# A nanobody against a helical face of 2-C-methyl-D-erythritol 2,4-cyclodiphosphate synthase

The target is bacterial 2-C-methyl-D-erythritol 2,4-cyclodiphosphate synthase, an enzyme of the non-mevalonate route to isoprenoids.

Target sequence: MFRIGQSSDIHQLIQGRKLILGGVEIDHERGLLGHSDADALLHAIAESILGALALGDLGKHFPDTAKEYKNMNSLWMLQEVYKMMDKQGYKINNLDALIMIERPKMAPHIAKMRENVAAALHCDIDQVSIKATRGEKMGFVGREEGVLAQCIVLLIKK

Starting nanobody (VHH): QVQLVETGGGLVQPGGSLRLSCTASGYIDKHDAYNWVRQAPGKGLEWLSGIMRQATMTYYVDSVKGRFTISRDNAKNTLYLQMNSLQPDDTAVYFCARGKGIGPGGDMDYWGQGTQVTVSS

Predicted complex (target, then binder):
Amino acid sequence: MFRIGQSSDIHQLIQGRKLILGGVEIDHERGLLGHSDADALLHAIAESILGALALGDLGKHFPDTAKEYKNMNSLWMLQEVYKMMDKQGYKINNLDALIMIERPKMAPHIAKMRENVAAALHCDIDQVSIKATRGEKMGFVGREEGVLAQCIVLLIKK
Amino acid sequence: QVQLVETGGGLVQPGGSLRLSCTASGYIDKHDAYNWVRQAPGKGLEWLSGIMRQATMTYYVDSVKGRFTISRDNAKNTLYLQMNSLQPDDTAVYFCARGKGIGPGGDMDYWGQGTQVTVSS
């Protein structure tokens, strides 16, 4: 038995924040605005899994008022979502994710992002595809105003 | 099954340093997560830090950030906790534990016996 989920997540690029995507800190003059580390890629992956399980969104499960998640980063959140998936009797079949970001280049960081996601989801790296593309100087991505991350996930019954 | 053995505890003066080791044996999965947890006298368990076996992902509780460093040597199946700038409040039994993830919700299923750390003049 298979279940499919998807999600998209957008975060603004601003000065004074670190750029963290896929659990990797990337050297850049701007980072992502958000409550924690604002990791748009991990949020999209996590929420796609919640969607595949019909469990709602991240806000339902990780409210910013919960003290036990204070200083929690998005990789920690992703492994909590793994636990929800595991308890429902599902595992990752594969996932395909996309980062839409104008600068900097993502290519040097993709392998590490895949390692982090595979580790958190207890799957192999060849089940985690992460790609990047630019906005081509158009729209909020191309104008370097923000980053869009997307994920489609296929879960399989254990 | 998995066995975890901690070493490196002892008595140290305030401001001093210790390095704890935890060696894992038995069945070891590439998806294992390893955590350091301590229990001060008369207190409950406090999660300190965690690391995934197959990733660079590490986390620390705020009270030890900048002073403690978790690391691993997968070839030796050994987890380390480097503890610097130790203070009397760090006095505790320190455990390593394996689970499905890192952090307070790591679902830890195997624990070591613990090693005593005492910070005193």

The site lies mainly on two helical stretches of the target, one running from L75 to K83 and the other from K112 to A120. Loops contribute G23, N73 and H122 to D124. Residues are numbered sequentially along each chain, without an antibody numbering scheme.

All structures and binding effects described here are computed predictions, not laboratory measurements. Each candidate is made from the best design so far, and its changes are carried forward only if predicted binding improves.

## The binder's three CDR loops

The starting design has no reliably predicted placement on the target, so its residues have no assignable contacts. The first candidate combines H31Y in CDR1 with K100E in CDR3. With these changes, the predicted hold of the binder on the target loosens. The placement remains uncertain, and the effect of the larger ring cannot be separated from that of the charge reversal.

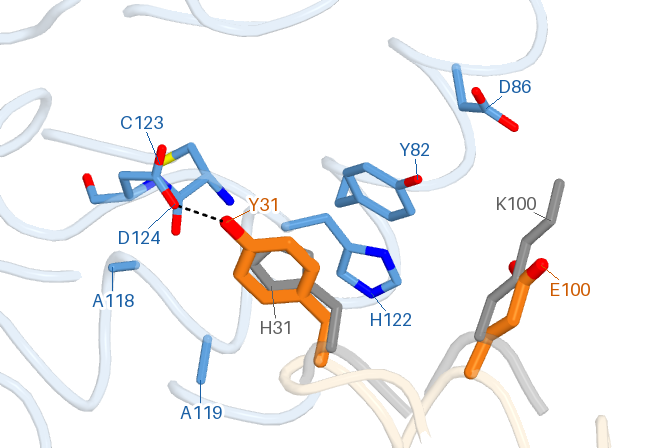
Binder changes H31Y and K100E, with old side chains in gray, new ones in orange, and target residues including Y82, D86 and H122 in blue. These views use one predicted model apiece and draw its polar contacts as dashes; a bond that most other predictions lack is treated as absent in the text.

G101E and G103D replace two CDR3 glycines, neither with a known partner, by acidic residues. The takeaway is that predicted binding deteriorates. No dependable pose emerges, and either the added charge or the reduced backbone freedom could be responsible.

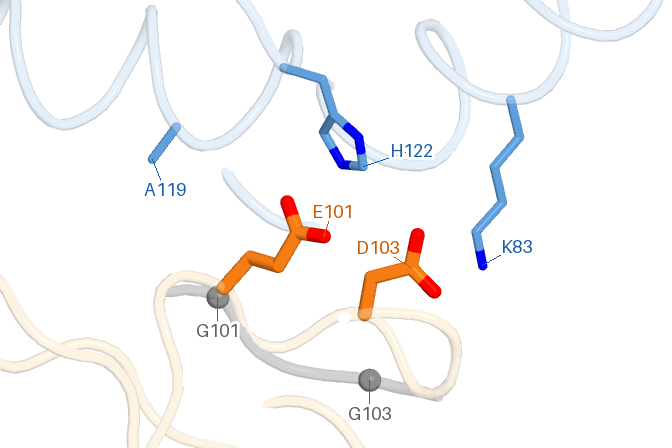
G101E and G103D with target K83, A119 and H122, the old binder laid onto the new pose.

M52T shortens a CDR2 methionine whose contacts are likewise unknown. Compared with the best design so far, it produces looser predicted binding. Threonine offers less nonpolar surface, but the model is too uncertain to show whether that is the cause.

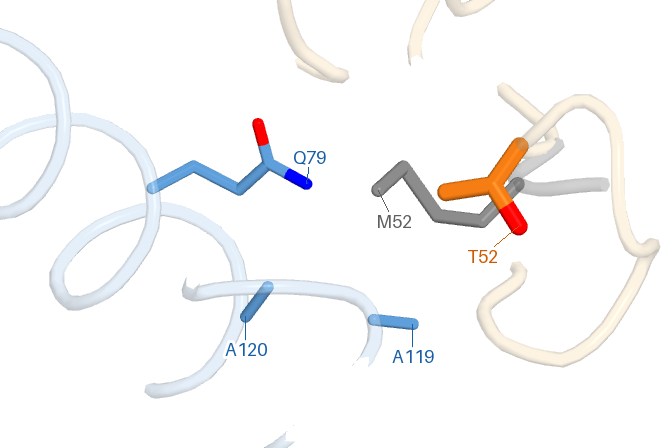
M52T with target Q79, A119 and A120.

G105E puts a carboxylate on another CDR3 glycine. With this change, the modelled grip on the target weakens. The binder still has no settled position, so no contact accounts for the loss.

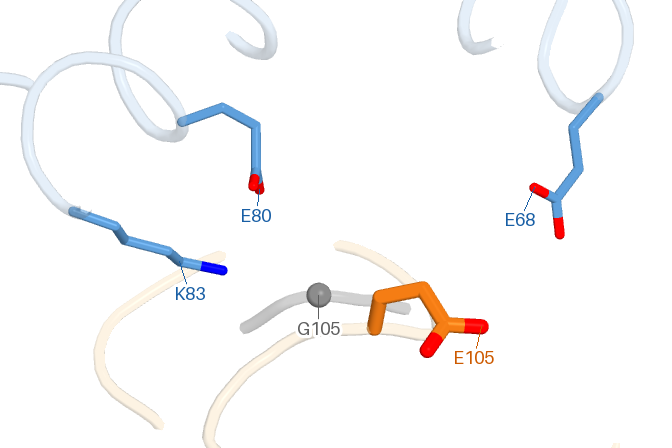
G105E with target E68, E80 and K83.

G103A adds just a methyl group to CDR3. The upshot is that computed binding deteriorates. The pose stays unresolved, although sensitivity to so small an addition suggests that the loop benefits from glycine's flexibility here.

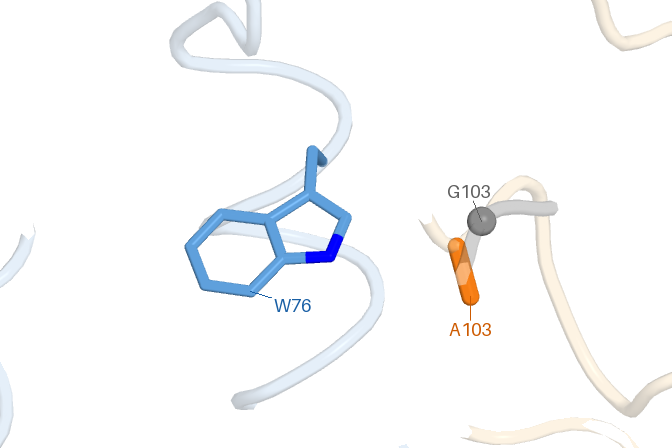
G103A with target W76.

M52F exchanges the CDR2 methionine for an aromatic residue. Set against the starting design, it produces far tighter predicted binding and is carried forward. The complex now has a well-defined pose, in which binder F52 rests against target A119 and A120. Alanines leave a shallow nonpolar patch on a helix, and a broad, rigid ring probably covers it better than flexible methionine or small, polar threonine.

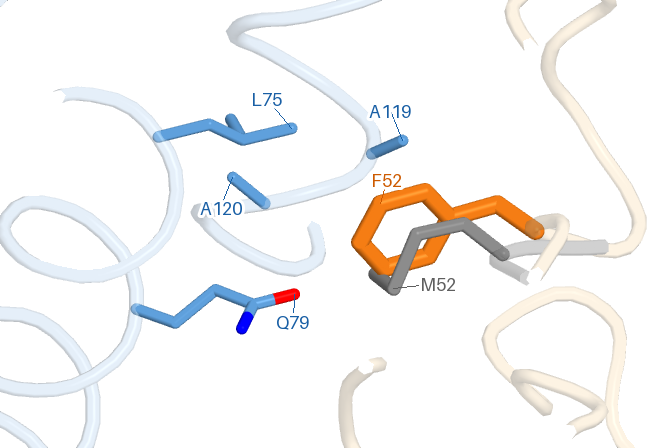
M52F with target L75, Q79, A119 and A120.

## CDR3 and the target helix bearing W76, Q79 and K83

In the F52 design, the backbone of binder I102 hydrogen-bonds to target Q79, and binder P104 grazes target W76. The next candidate introduces I102Q and P104Y. With this pair, the predicted hold loosens greatly. The binder can no longer be placed with confidence. Losing a hydrophobic side chain or replacing a constraining proline with a bulky ring could each disturb the loop, and the pair does not distinguish them.

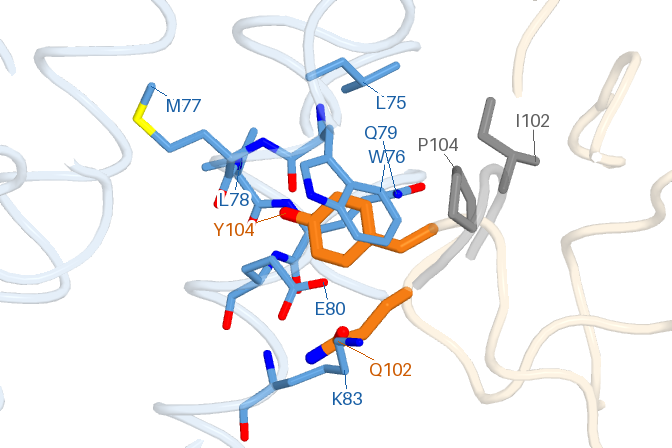
I102Q and P104Y with target residues including L75, W76 and Q79, the variant laid onto the earlier design's pose.

G103Y places a large ring where the binder's glycine only brushes target W76. Here predicted binding deteriorates sharply. The tyrosine finds no lasting partner, and a salt bridge between binder K100 and target D86 disappears. The ring seems to disrupt the loop without adding any packing in return.

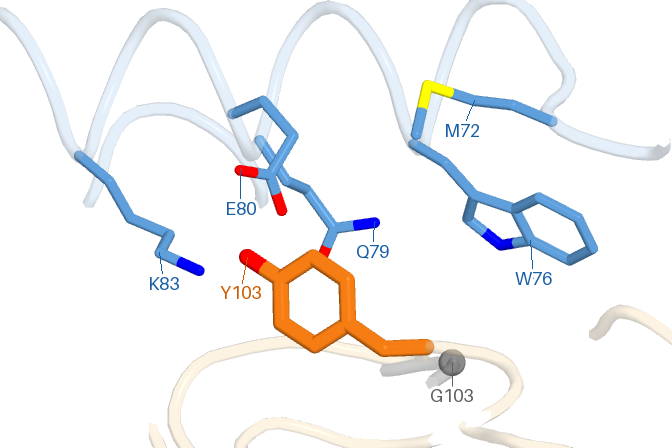
G103Y with target M72, W76, Q79, E80 and K83.

D107N neutralizes a binder aspartate that lies against target K83 and forms a salt bridge with it. Relative to the best design so far, it produces looser modelled binding. N107 keeps only a glancing contact with the lysine. Because asparagine is nearly the same size and shape as aspartate, the missing negative charge is the likely cause.

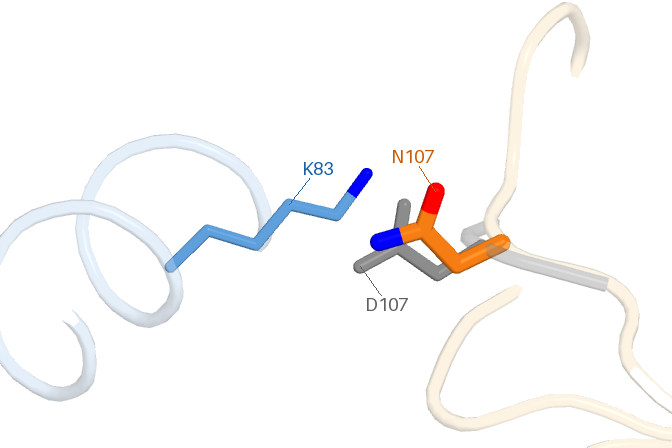
D107N with target K83.

F52M and G101H come together, removing the ring that covers target A119 and A120 and enlarging a glycine that scarcely reaches target Q79. With both, the expected hold on the target becomes much looser. Binder H101 does lie against target Q79, Y82, A120 and H122, and it hydrogen-bonds to the A120 backbone. However, M52 retains only A119, binder H31 loses its hydrogen bond to the backbone of target H122, and binder D107 loses its bridge to K83. The earlier result at position 52 makes the reversion a plausible cause, but the histidine may contribute. New contacts at one position evidently need not make up for losses elsewhere.

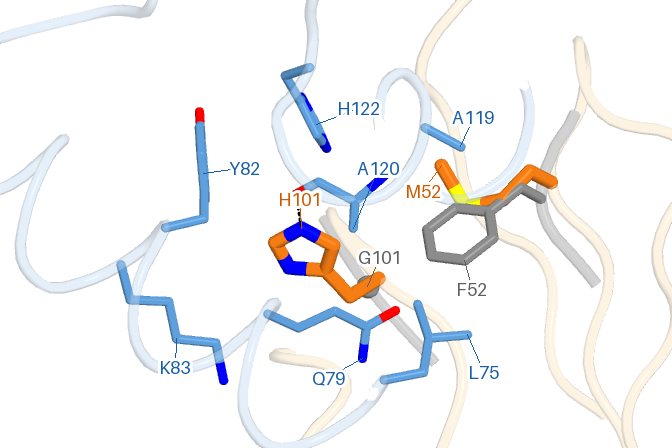
F52M and G101H with target residues including Q79, Y82, A119, A120 and H122.

I102V and P104D revisit the binder residues that bond to target Q79 through the backbone and skim target W76. The net result is that predicted binding holds about steady, and neither change is kept. V102 preserves the backbone bond and meets target M72, as binder Y59 now does too. D104 makes only marginal contact with target E68, K70, N71 and W76. Proline is therefore dispensable in this pairing, perhaps because valine keeps the branched, nonpolar character of position 102.

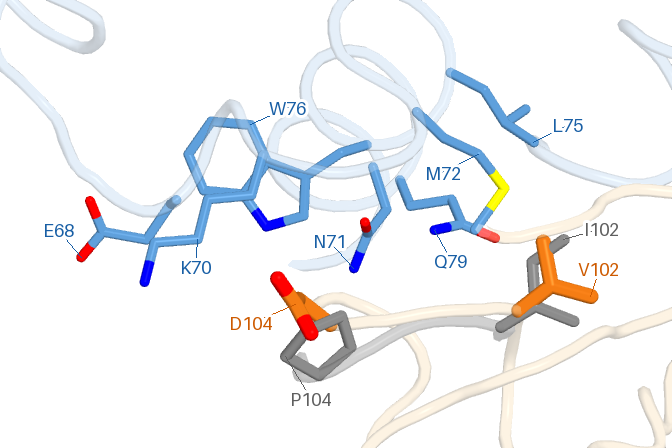
I102V and P104D with target residues including K70, M72, W76 and Q79.

G103A is now tried in the F52 design, where the glycine lightly touches target W76. Compared with that design, it produces weaker predicted binding. The alanine makes no persistent contact, and the backbone hydrogen bond from binder G105 to target K83 is lost. As with tyrosine, a side chain at 103 costs an interaction elsewhere in CDR3, which suggests that the glycine serves the shape of the loop.

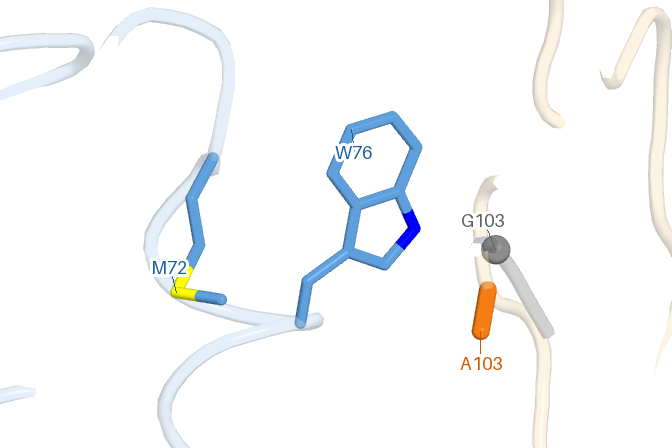
G103A with target M72 and W76.

## The loops across both target helices

Y59V trims a CDR2 tyrosine that rests on target L75, while G101F adds a ring to the CDR3 glycine at the fringe of target Q79. With the two changes, the predicted hold tightens, and both are carried forward. F101 lies against target Q79, Y82 and K83. V59 hardly reaches L75, but binder F52 and M57 now pack against that leucine. The gain comes despite the loss of hydrogen bonds from binder H31 to the target H122 backbone and from binder T56 to target E115. Better nonpolar packing may outweigh those bonds, although neither change can be credited alone.

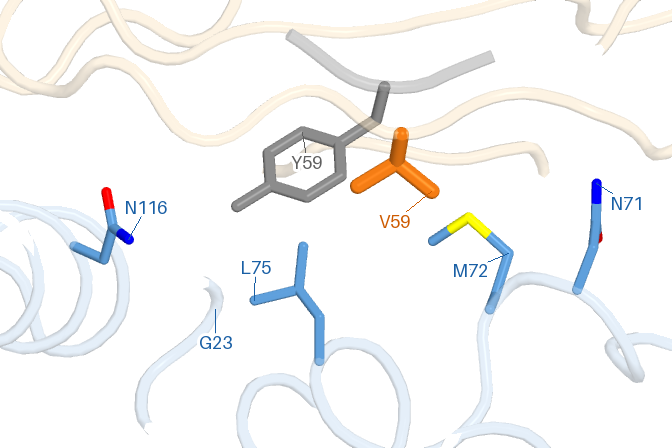
Y59V with target G23, N71, M72, L75 and N116.

Q54S shortens a CDR2 glutamine that only skims target E115. The takeaway is that computed binding improves, and the serine is retained. S54 makes faint contact with target E115 and A119, while the packing of binder H31 shifts from target C123 to A119. The serine's own contacts do not explain the gain, though a smaller residue may let the neighboring loops settle more comfortably.

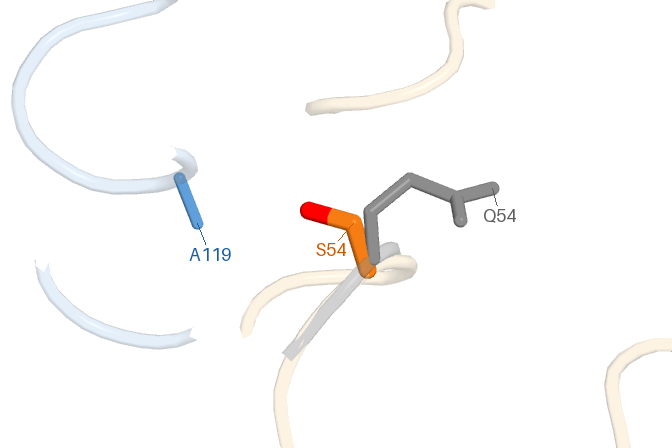
Q54S with target A119.

F101L substitutes an aliphatic side chain for the binder ring that lies on target Q79, Y82 and K83. Against the best design so far, it produces looser predicted binding. Leucine reaches the same residues, but CDR2 suffers: F52 leaves target L75, A55 leaves target N116, and M57 loses its backbone hydrogen bond to N116. The larger, flatter phenylalanine may support an orientation that keeps both loops seated.

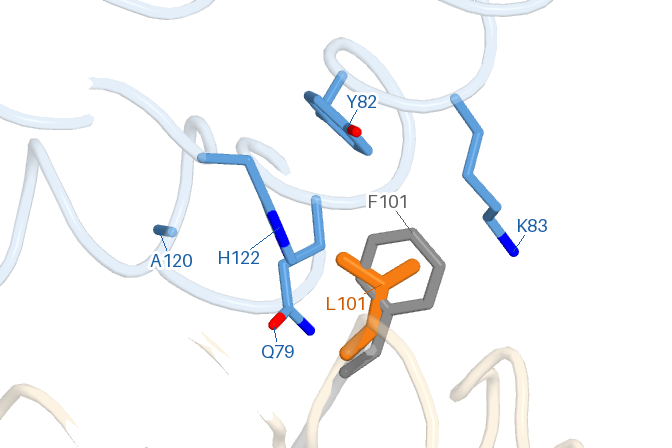
F101L with target Q79, Y82, K83, A120 and H122.

M57Q alters a CDR2 methionine that nestles against target G23, L75 and N116 and bonds to N116 through its backbone. With this change, the modelled hold on the target slackens. Glutamine keeps all of these contacts, so they alone do not explain the result. A plausible reason is that burying a polar amide beside leucine is less favorable than burying a thioether.

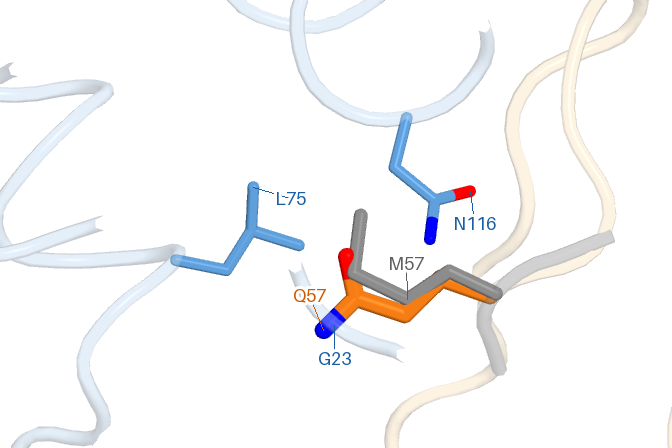
M57Q with target G23, L75 and N116.

K30Y replaces a CDR1 lysine that forms a salt bridge with target D124. On balance, predicted binding stays about the same, and the change is not kept. The tyrosine has no stable contact with the target, while binder G105 gains a backbone hydrogen bond to target K83. That bond may compensate, or the salt bridge may contribute little in the first place.

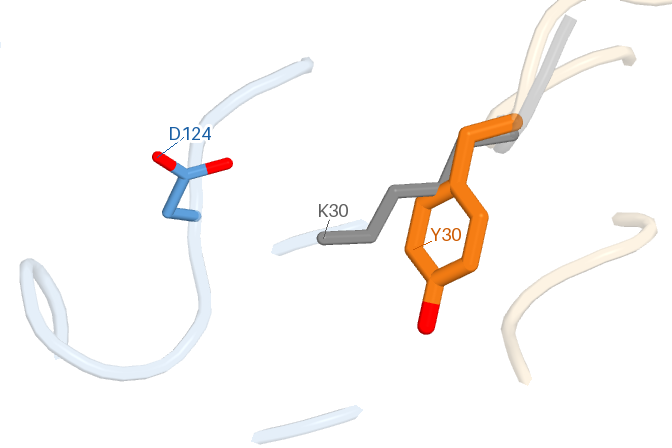
K30Y with target D124.

## The interface as a whole

The best design overall carries M52F, Q54S, Y59V and G101F. It is predicted to bind far better than the starting nanobody, and its interface is modelled with confidence.

Final sequence: QVQLVETGGGLVQPGGSLRLSCTASGYIDKHDAYNWVRQAPGKGLEWLSGIFRSATMTVYVDSVKGRFTISRDNAKNTLYLQMNSLQPDDTAVYFCARGKFIGPGGDMDYWGQGTQVTVSS

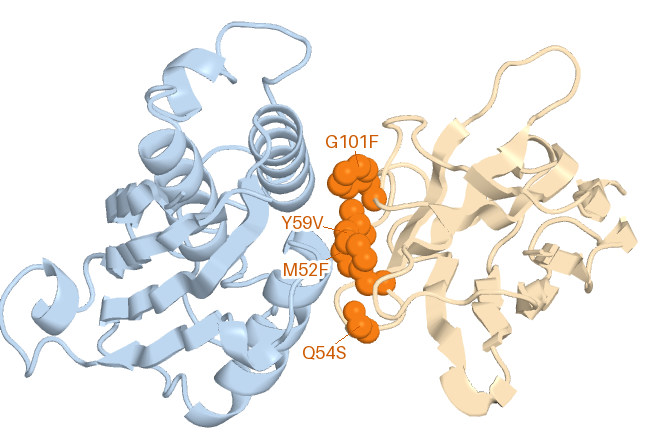
The whole final complex, with the target in pale blue, the binder in pale orange, and side chains that differ from the start as orange spheres.

The predictions favor a binder that lays nonpolar side chains across both target helices. The clearest preference is for phenylalanine at binder position 52, covering target L75, A119 and A120. Phenylalanine is also preferred to leucine at 101, against target Q79, Y82 and K83, and methionine to glutamine at 57, beside target G23, L75 and N116. Small serine suits position 54, whereas valine at 59 is supported only in combination with F101. In the final model, binder V59, P104 and framework W47 all meet target W76, and binder I102 rests on target L75 while its backbone bonds to Q79.

Around this core, the predictions favor a negative charge at binder position 107, opposite target K83, while the bridge from binder K30 to target D124 appears replaceable. Binder H31 and K100 engage the target loop around H122, with K100 also bonding to target Y82, although neither is tested alone. The changes to avoid are a side chain at 103, a neutral amide at 107, and less hydrophobic residues at 52 or 57. The pairing of I102Q with P104Y is also strongly disfavored, and acidic substitutions at 100, 101, 103 and 105, tried only in the starting design and mostly in pairs, bring no predicted benefit.